Fitting a nanobody to the general stress protein CsbD

How does a binder cover oily side chains on a helix while also satisfying nearby charges and the polar backbone of a loop? That was the problem posed by this site on CsbD, a general stress protein from Sphingobacteriaceae. The binder was a nanobody, whose three variable loops are called CDR1, CDR2 and CDR3. All structures and binding changes here came from a computer model's assessment of each variant's interface, and none was measured.

The target sequence: MINFKIQSQDWPVLKLKLQRKYNHLTDEDLKFNEGQEEELLQRLAKRLHRKVDYVLFTLSKEMADLSSNRL

The starting nanobody: QVQLQESGGGLVQAGGSLRLSCTTSGRSFSILFMSWFRQAPGEEREFVGAISGSGDGTYYADSVKGRFTISRDNAKNTFYLQMNSLKTEDTAVYYCAASIIDIDSGNYLKVYWGQGTQVTVSS

Modelled complex:
């Protein structure tokens, strides 16, 4: 189902951005290592009461913001 | 590599409409989301809206809901931002950004940006 990877180096900042947006998400909700993308998406969809597509949108938006700050 | 090019910016009077385009080119990728952002001088870049690669999901910032519409034309590899009921506050450089799955990298998620197109809304 999920066939993409999030680089390990990107996750710490993405996690902070998600916690700022959704301040009820715990460190346990946001556990992630590279290769666990499907588990992360399903867990966040459940915790946010959203479809997986919304979680993908949210991650994509925060990745875009992160990428714009790289030189 | 993936390349994005915006077009359609210009000068328009308040209350008017403008349609921006974002054309994608390149190979060995699939688009997860196409997003529009904007940045006014002296301000941080602001999310405007996004459409899923399938076209089924659209998302908008509250400030543009009901006035802006994102759509796509797969045959032209082009995404559109239709802006209606424009306000002077909409004046900014508009950027498209693609979140893609990069097949050559082993499917890592990557983001590419266009160079931007200026939209100026006069009163």
């Amino acid at each position: 189902m999920i066939n993409f990877k999030i680089q390990s180096q990107d996750w710490p900042v993405l996690k902070l951005k998600l916690q700022r947006k959704y301040n009820h998400l715990t460190d346990e909700d946001l556990k992630f290592n590279e290769g666990q993308e499907e588990e992360l998406l399903q867990r966040l969809a459940k915790r946010l009461h959203r479809k997986v597509d919304y979680v993908l949108f949210t991650l994509s938006k925060e990745m875009a913001d992160l990428s714009s700050n790289r030189l | 590599q993936v390349q994005l090019q915006e077009s359609g910016g210009g000068l328009v009077q308040a209350g008017g409409s403008l349609r921006l385009s974002c054309t994608t080119s390149g190979r060995s990728f699939s688009i997860l989301f196409m997003s529009w952002f904007r940045q006014a001088p002296g301000e941080e870049r602001e999310f405007v809206g996004a459409i899923s690669g399938s076209g089924d999901g659209t998302y908008y910032a509250d400030s543009v809901k009901g006035r802006f519409t994102i759509s796509r034309d797969n045959a032209k590899n082009t995404f559109y931002l239709q802006m209606n009921s424009l306000k002077t506050e909409d004046t900014a450089v508009y950027y498209c950004a693609a979140s893609i799955i990069d097949i050559d990298s082993g499917n890592y998620l990557k983001v590419y940006w266009g160079q931007g197109t200026q939209v100026t809304v006069s009163s």

Residues are numbered sequentially along each chain, not by an antibody scheme. At the start, binder Phe33, Phe47, Ala50 and Tyr59 surrounded Phe57 on the target's helix, while binder Phe37, Val111 and Trp113 met target Ala64. Binder residues 107 to 109 ran alongside the target's loop around Lys5. Each trial mutated the parent, meaning the best design so far, and was compared with it.

Trial 1, Leu32His + Tyr108Leu, was predicted to bind far more loosely. In the parent, Leu32 in CDR1 only grazed the target, but Tyr108 in CDR3 lay against target Lys5, Ile6 and Gln7 and hydrogen-bonded to Glu34. Leucine cannot make that bond, though the variant could not be placed reliably and neither mutation could be blamed alone.

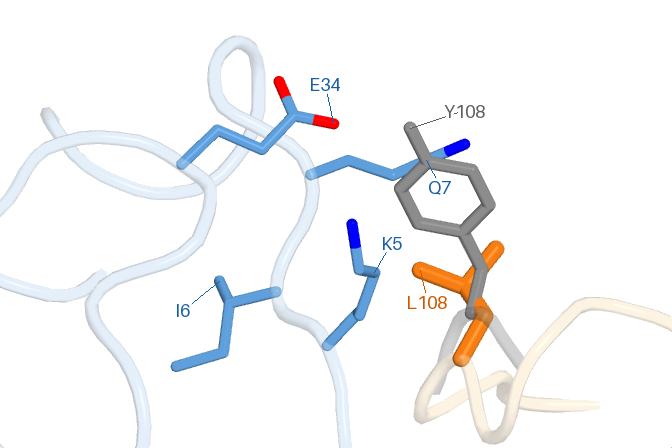
Tyr108Leu with target Lys5, Ile6, Gln7 and Glu34, showing the old side chain in gray, the new one in orange and the target in blue. The close-ups each come from a single predicted structure, whose polar contacts are dashed; the text counts only contacts that most of the models share.

In trial 2, Gly57Ser was predicted to benefit binding. The glycine in CDR2 had made no steady contact, whereas serine hydrogen-bonded to target Asp53. A small hydroxyl suits a neighboring carboxylate, which probably explains the gain, although binder Ser99 also came to rest against target Ser60. This variant became the parent.

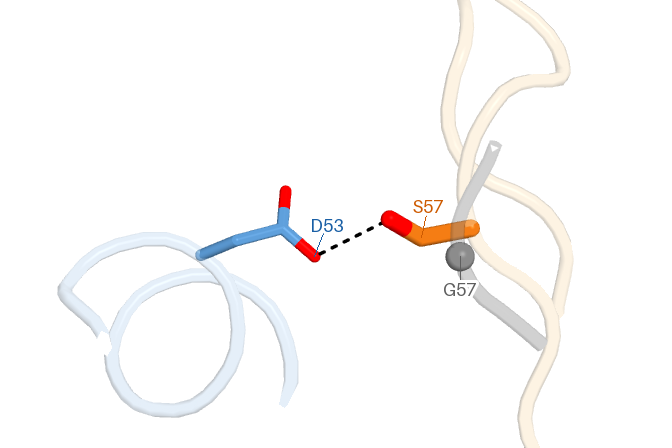
Gly57Ser beside target Asp53.

The computed verdict on trial 3, Leu32Pro + Tyr59Phe + Tyr108Arg + Leu109Ile, was greatly reduced binding. Phenylalanine lacks the hydroxyl of binder Tyr59, which had hydrogen-bonded to target Asp53. The other mutations replaced side chains that had touched target Leu56 and the loop from Phe4 to Gln7. No trustworthy structure emerged to show which mattered.

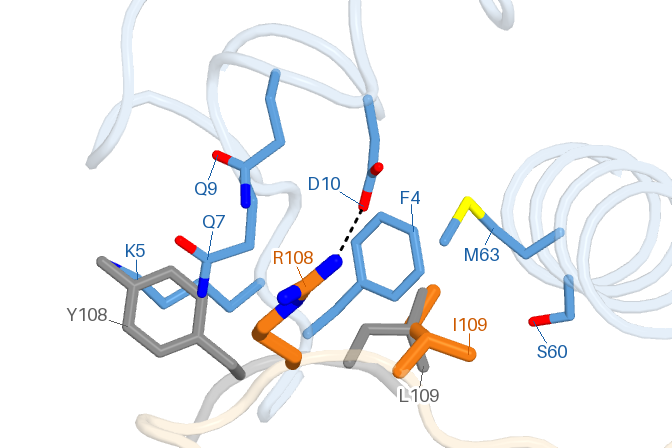
Tyr108Arg and Leu109Ile near target Phe4, Lys5, Gln7 and Met63.

With Ser57His + Tyr59Asp in place in trial 4, predicted binding fell sharply. Both parent residues had hydrogen-bonded to target Asp53, and the tyrosine had also leaned on target Tyr54 and Phe57. The new arrangement was uncertain, but removing an aromatic ring and putting a negative charge near another could both have hurt.

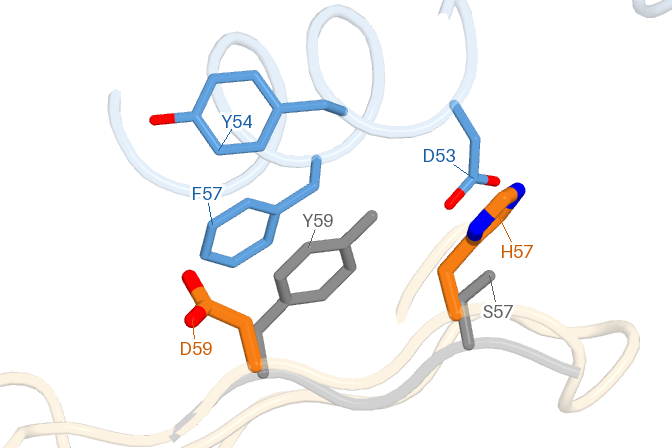
Tyr59Asp and Ser57His overlaid on the parent's pose, with target Asp53, Tyr54 and Phe57.

Trial 5, Tyr59Pro + Tyr108Ala + Leu109Ile + Val111Leu, was modelled as binding much more weakly. It removed both the tyrosine facing the target's helix and the one facing its loop, while reshaping side chains that had met target Phe4, Met63 and Ala64. Lost aromatic surface is a plausible cause, though the model found no convincing placement.

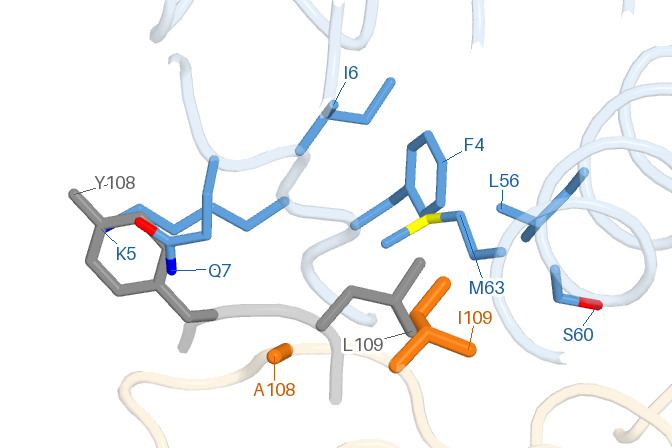
Leu109Ile and Tyr108Ala with target Phe4 through Gln7, Leu56, Ser60 and Met63.

Applied in trial 6, Ser28Gly + Ser99Val + Asn107Gly + Val111Pro was predicted to help binding. Binder Ser99 had touched only target Ser60, while valine also reached Met63 and Ala64, a sensible match of nonpolar groups. Binder Pro111 kept valine's contact with target Met63 but not Ala64, whose backbone gained a hydrogen bond from binder Trp113. Binder Gly107 kept the backbone bond to target Lys5 but lost asparagine's bond to Asn3, and binder position 28 had no steady contact either way. No single mutation could take the credit, and all four were carried forward.

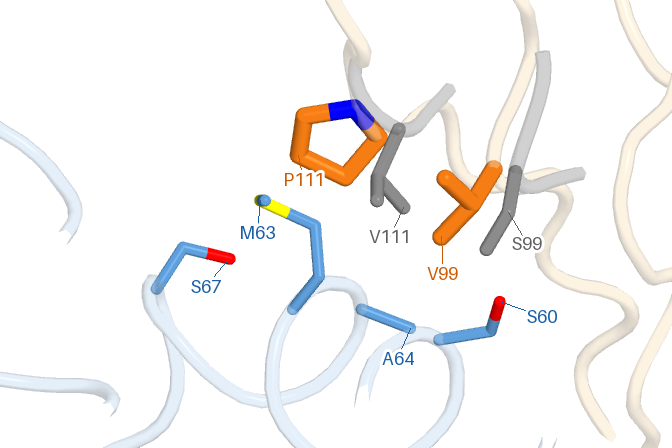
Val111Pro and Ser99Val with target Ser60, Met63, Ala64 and Ser67.

For trial 7, Ser57Gly + Tyr59Val + Ile101Leu + Gly107Arg, the model's verdict was a large loss of binding. In the parent, these positions had engaged target Asp53, Tyr54 and Phe57 on the helix and Phe4 and Lys5 on the loop. Both patches may have suffered, but the variant's contacts were too uncertain to read.

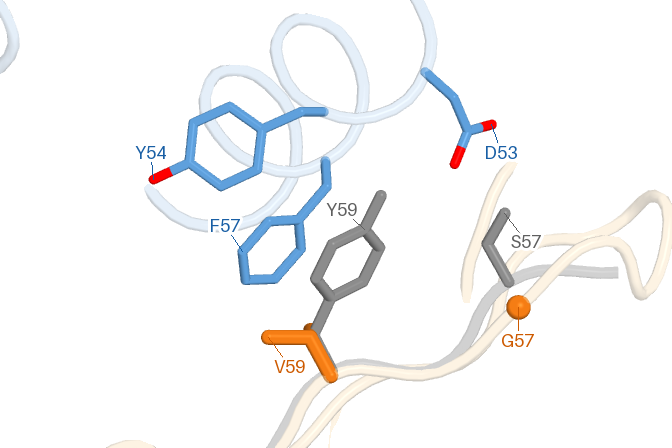
Tyr59Val and Ser57Gly overlaid on the parent's pose, with target Asp53, Tyr54 and Phe57.

With Pro111Leu in trial 8, predicted binding fell. Proline had rested on target Met63, and leucine met Ala64 instead. Binder Val99 lost its contact with that alanine, binder Trp113 lost its hydrogen bond to it, and a salt bridge between binder Arg45 and target Asp65 disappeared. The larger side chain seems to have unsettled its neighbors.

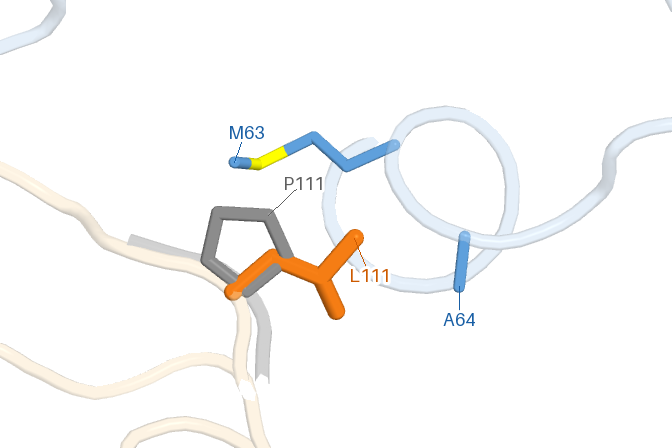
Pro111Leu beside target Met63 and Ala64.

Trial 9, Val99Leu, was expected to bind more loosely. Leucine retained valine's contacts with target Ser60 and Met63 but missed Ala64, and binder Pro111 lost touch with target Met63. Both side chains are hydrophobic, so the difference probably lay in shape, with compact valine fitting the helix better.

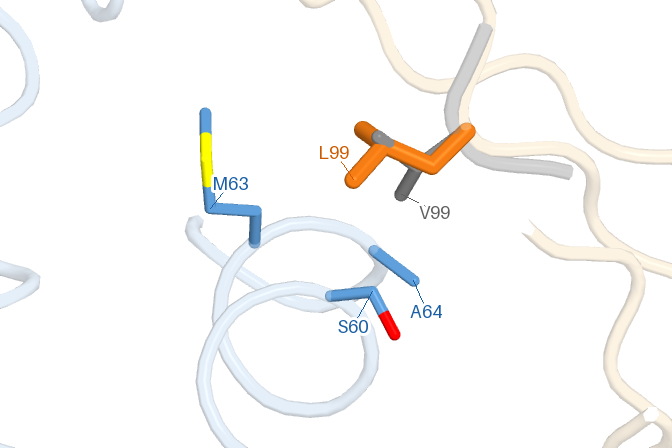
Val99Leu with target Ser60, Met63 and Ala64.

In trial 10, Leu32Phe + Gly107Asn was predicted to improve binding. Where leucine had only brushed target Ser60, phenylalanine packed against Phe4, Leu56 and Ser60, spanning loop and helix. The restored asparagine again hydrogen-bonded to the backbone of target Asn3. Together these gains apparently outweighed the loss of binder Ser57's bond to target Asp53 and of contacts from binder Leu109 and Pro111 to target Met63. Both mutations joined the parent.

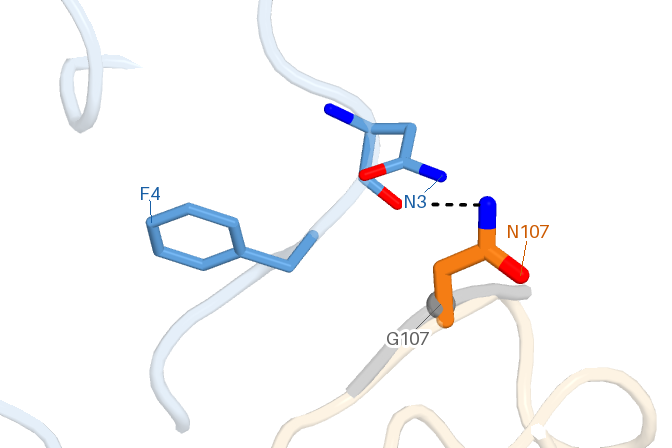
Gly107Asn beside target Asn3 and Phe4.

The computed verdict on trial 11, Ala50Phe, was much weaker binding. Both side chains touched target Phe57, but with the larger one, binder Tyr59 lost its hydrogen bond to the backbone of target Asp53. Binder Phe32 and Pro111 also lost contact with target Ser60 and Ala64, respectively. An extra ring in this already aromatic cluster probably wedged the surfaces apart.

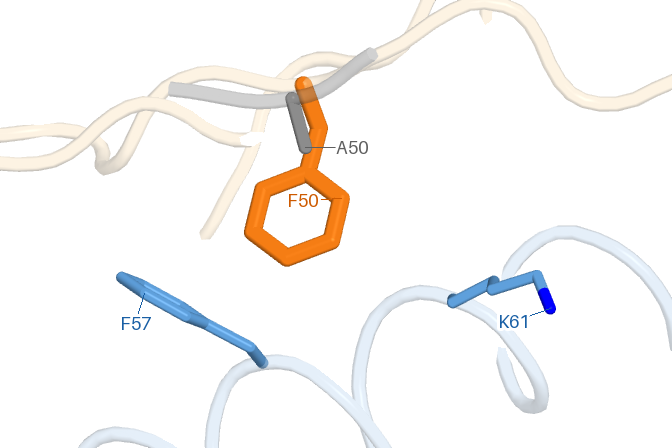
Ala50Phe with target Phe57 and Lys61.

With Ser57Val + Tyr59Ala + Asn107Ile + Leu109Ile in trial 12, predicted binding dropped steeply. The new side chains could not reproduce the parent's hydrogen bonds to the backbones of target Asp53 and Asn3, and alanine offered little to target Tyr54 and Phe57. Without a dependable structure, these remained likely contributors only.

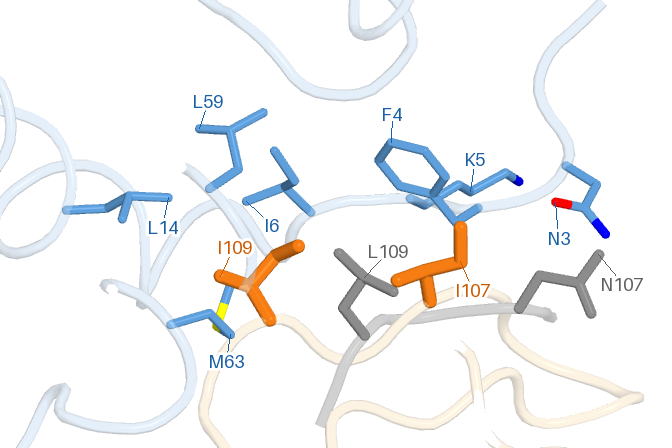
Leu109Ile and Asn107Ile overlaid on the parent's pose, near target Asn3 through Ile6 and Met63.

Trial 13, Tyr59Met, was predicted to bind far less tightly. Tyrosine had packed against target Tyr54 and Phe57 while hydrogen-bonding to the backbone of Asp53. Methionine has neither ring nor hydroxyl, and the variant found no settled position. This single mutation suggested that hydrophobicity alone was not enough here.

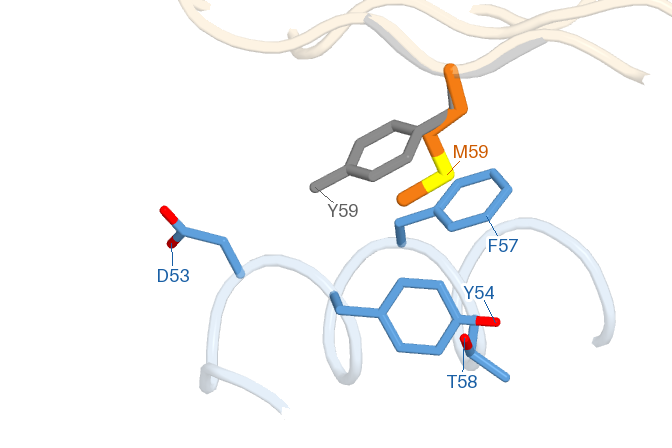
Tyr59Met overlaid on the parent's pose, with target Asp53, Tyr54, Phe57 and Thr58.

Applied alone in trial 14, Tyr108Leu was predicted to be highly detrimental to binding. Tyrosine had covered target Lys5, Ile6 and Gln7 and bonded to Glu34, a combination that presumably needed a broad ring with a polar tip. Leucine's contacts could not be assigned, but the result suggested that this mutation could have sufficed to explain trial 1.

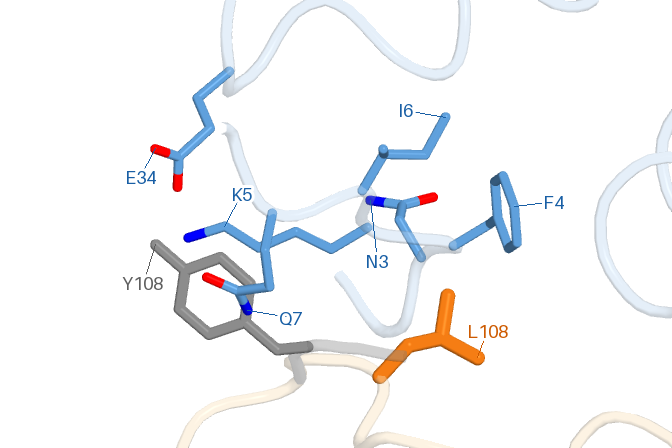
Tyr108Leu with target Asn3 through Gln7 and Glu34.

For trial 15, Phe32Leu + Ile100Val + Ser105Ala + Asn107Gly, the modelled verdict was reduced binding. Binder Leu32 only skimmed target Phe4 and Ser60, and binder Gly107 gave up the bond to target Asn3. Binder positions 100 and 105 made no steady contact before or after. Undoing trial 10 was the likeliest cause, even though binder Ser57 regained its bond to target Asp53.

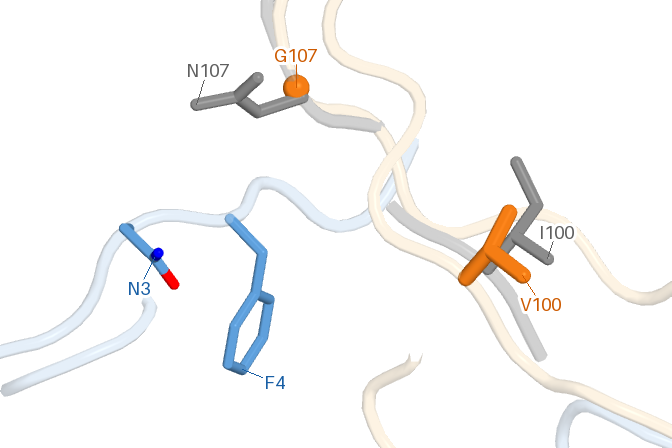
Asn107Gly and Ile100Val, with target Asn3 and Phe4.

With Ser57Lys in place in trial 16, predicted binding fell a long way. Serine had sat just within reach of target Asp53, but lysine formed no salt bridge or other steady contact. The nanobody shifted, and its Phe32, Phe33 and Phe37 lost touch with target Phe4, Leu56 and Ala64, respectively, while new contacts appeared elsewhere. The contacts did not reveal why it moved.

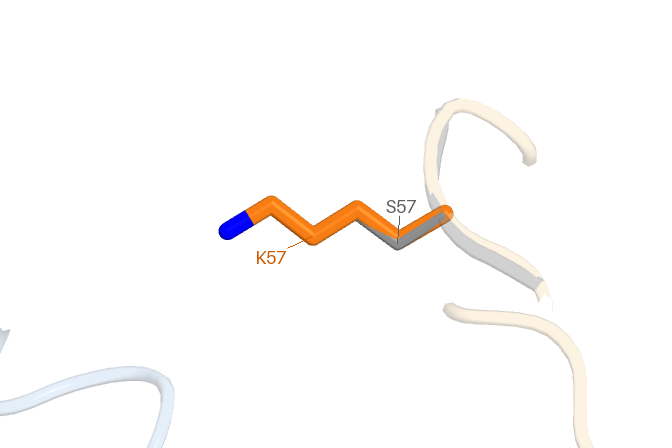
Ser57Lys with the parent overlaid on the variant's pose and no target residue near enough to draw.

In trial 17, Phe33Val + Ala50Asn was predicted to harm binding severely. Binder Phe33 had covered target Leu56, Phe57 and Ser60, and binder Ala50 had touched the same Phe57. Removing a ring and adding a polar amide may each have spoiled this nonpolar patch, though no reliable complex was available to check.

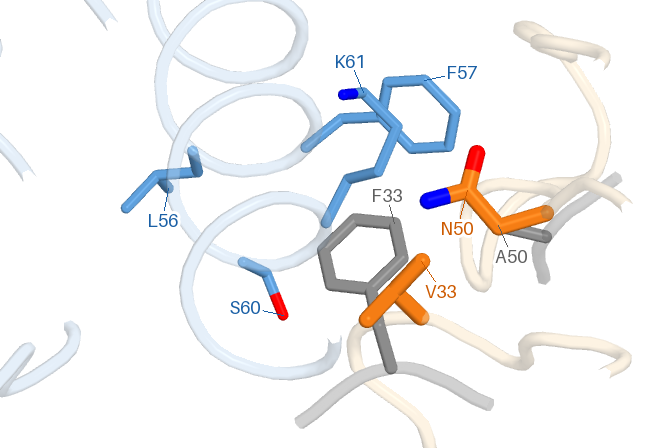
Phe33Val and Ala50Asn with target Leu56, Phe57, Ser60 and Lys61.

The best design overall came from trial 10. It had a confidently modelled interface and was predicted to bind far better than the start. It carried Ser28Gly + Leu32Phe + Gly57Ser + Ser99Val + Val111Pro, with position 107 back at its original asparagine.

Its sequence: QVQLQESGGGLVQAGGSLRLSCTTSGRGFSIFFMSWFRQAPGEEREFVGAISGSGDSTYYADSVKGRFTISRDNAKNTFYLQMNSLKTEDTAVYYCAAVIIDIDSGNYLKPYWGQGTQVTVSS

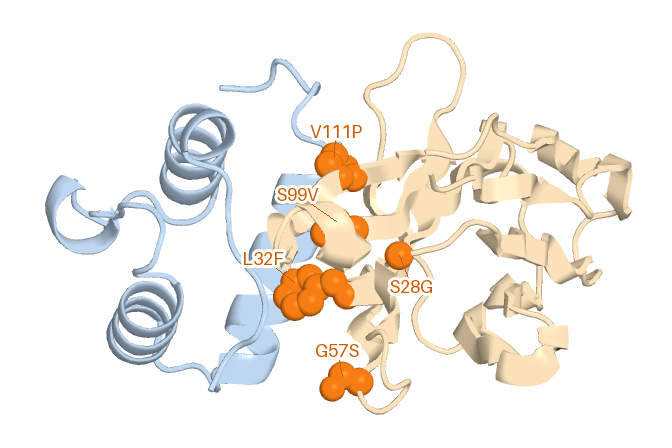
The final complex, with the target in pale blue, the binder in pale orange and side chains that differ from the start as orange spheres.

On the target's helix, the predictions favored an aromatic cradle for Phe57, built from binder Phe33, Phe47 and Tyr59 around a small Ala50. Near target Met63 and Ala64, they favored compact Val99 and Pro111 on the binder, with its Phe37 and Trp113 alongside and its Arg45 paired with target Asp65. Along the target's loop, they favored binder Tyr108 reaching target Glu34, and backbone hydrogen bonds from binder positions 107 and 109 to target Lys5. Binder Phe32 and Asn107 were favored as a pair, one bridging loop and helix and the other bonding to the loop's backbone, while binder position 57 did best as a small, polar serine.

The predictions argued against trading binder Tyr59 or Tyr108 for a merely greasy side chain, adding bulk at binder positions 50, 99 or 111, and placing lysine at binder position 57, even with an acidic target residue nearby.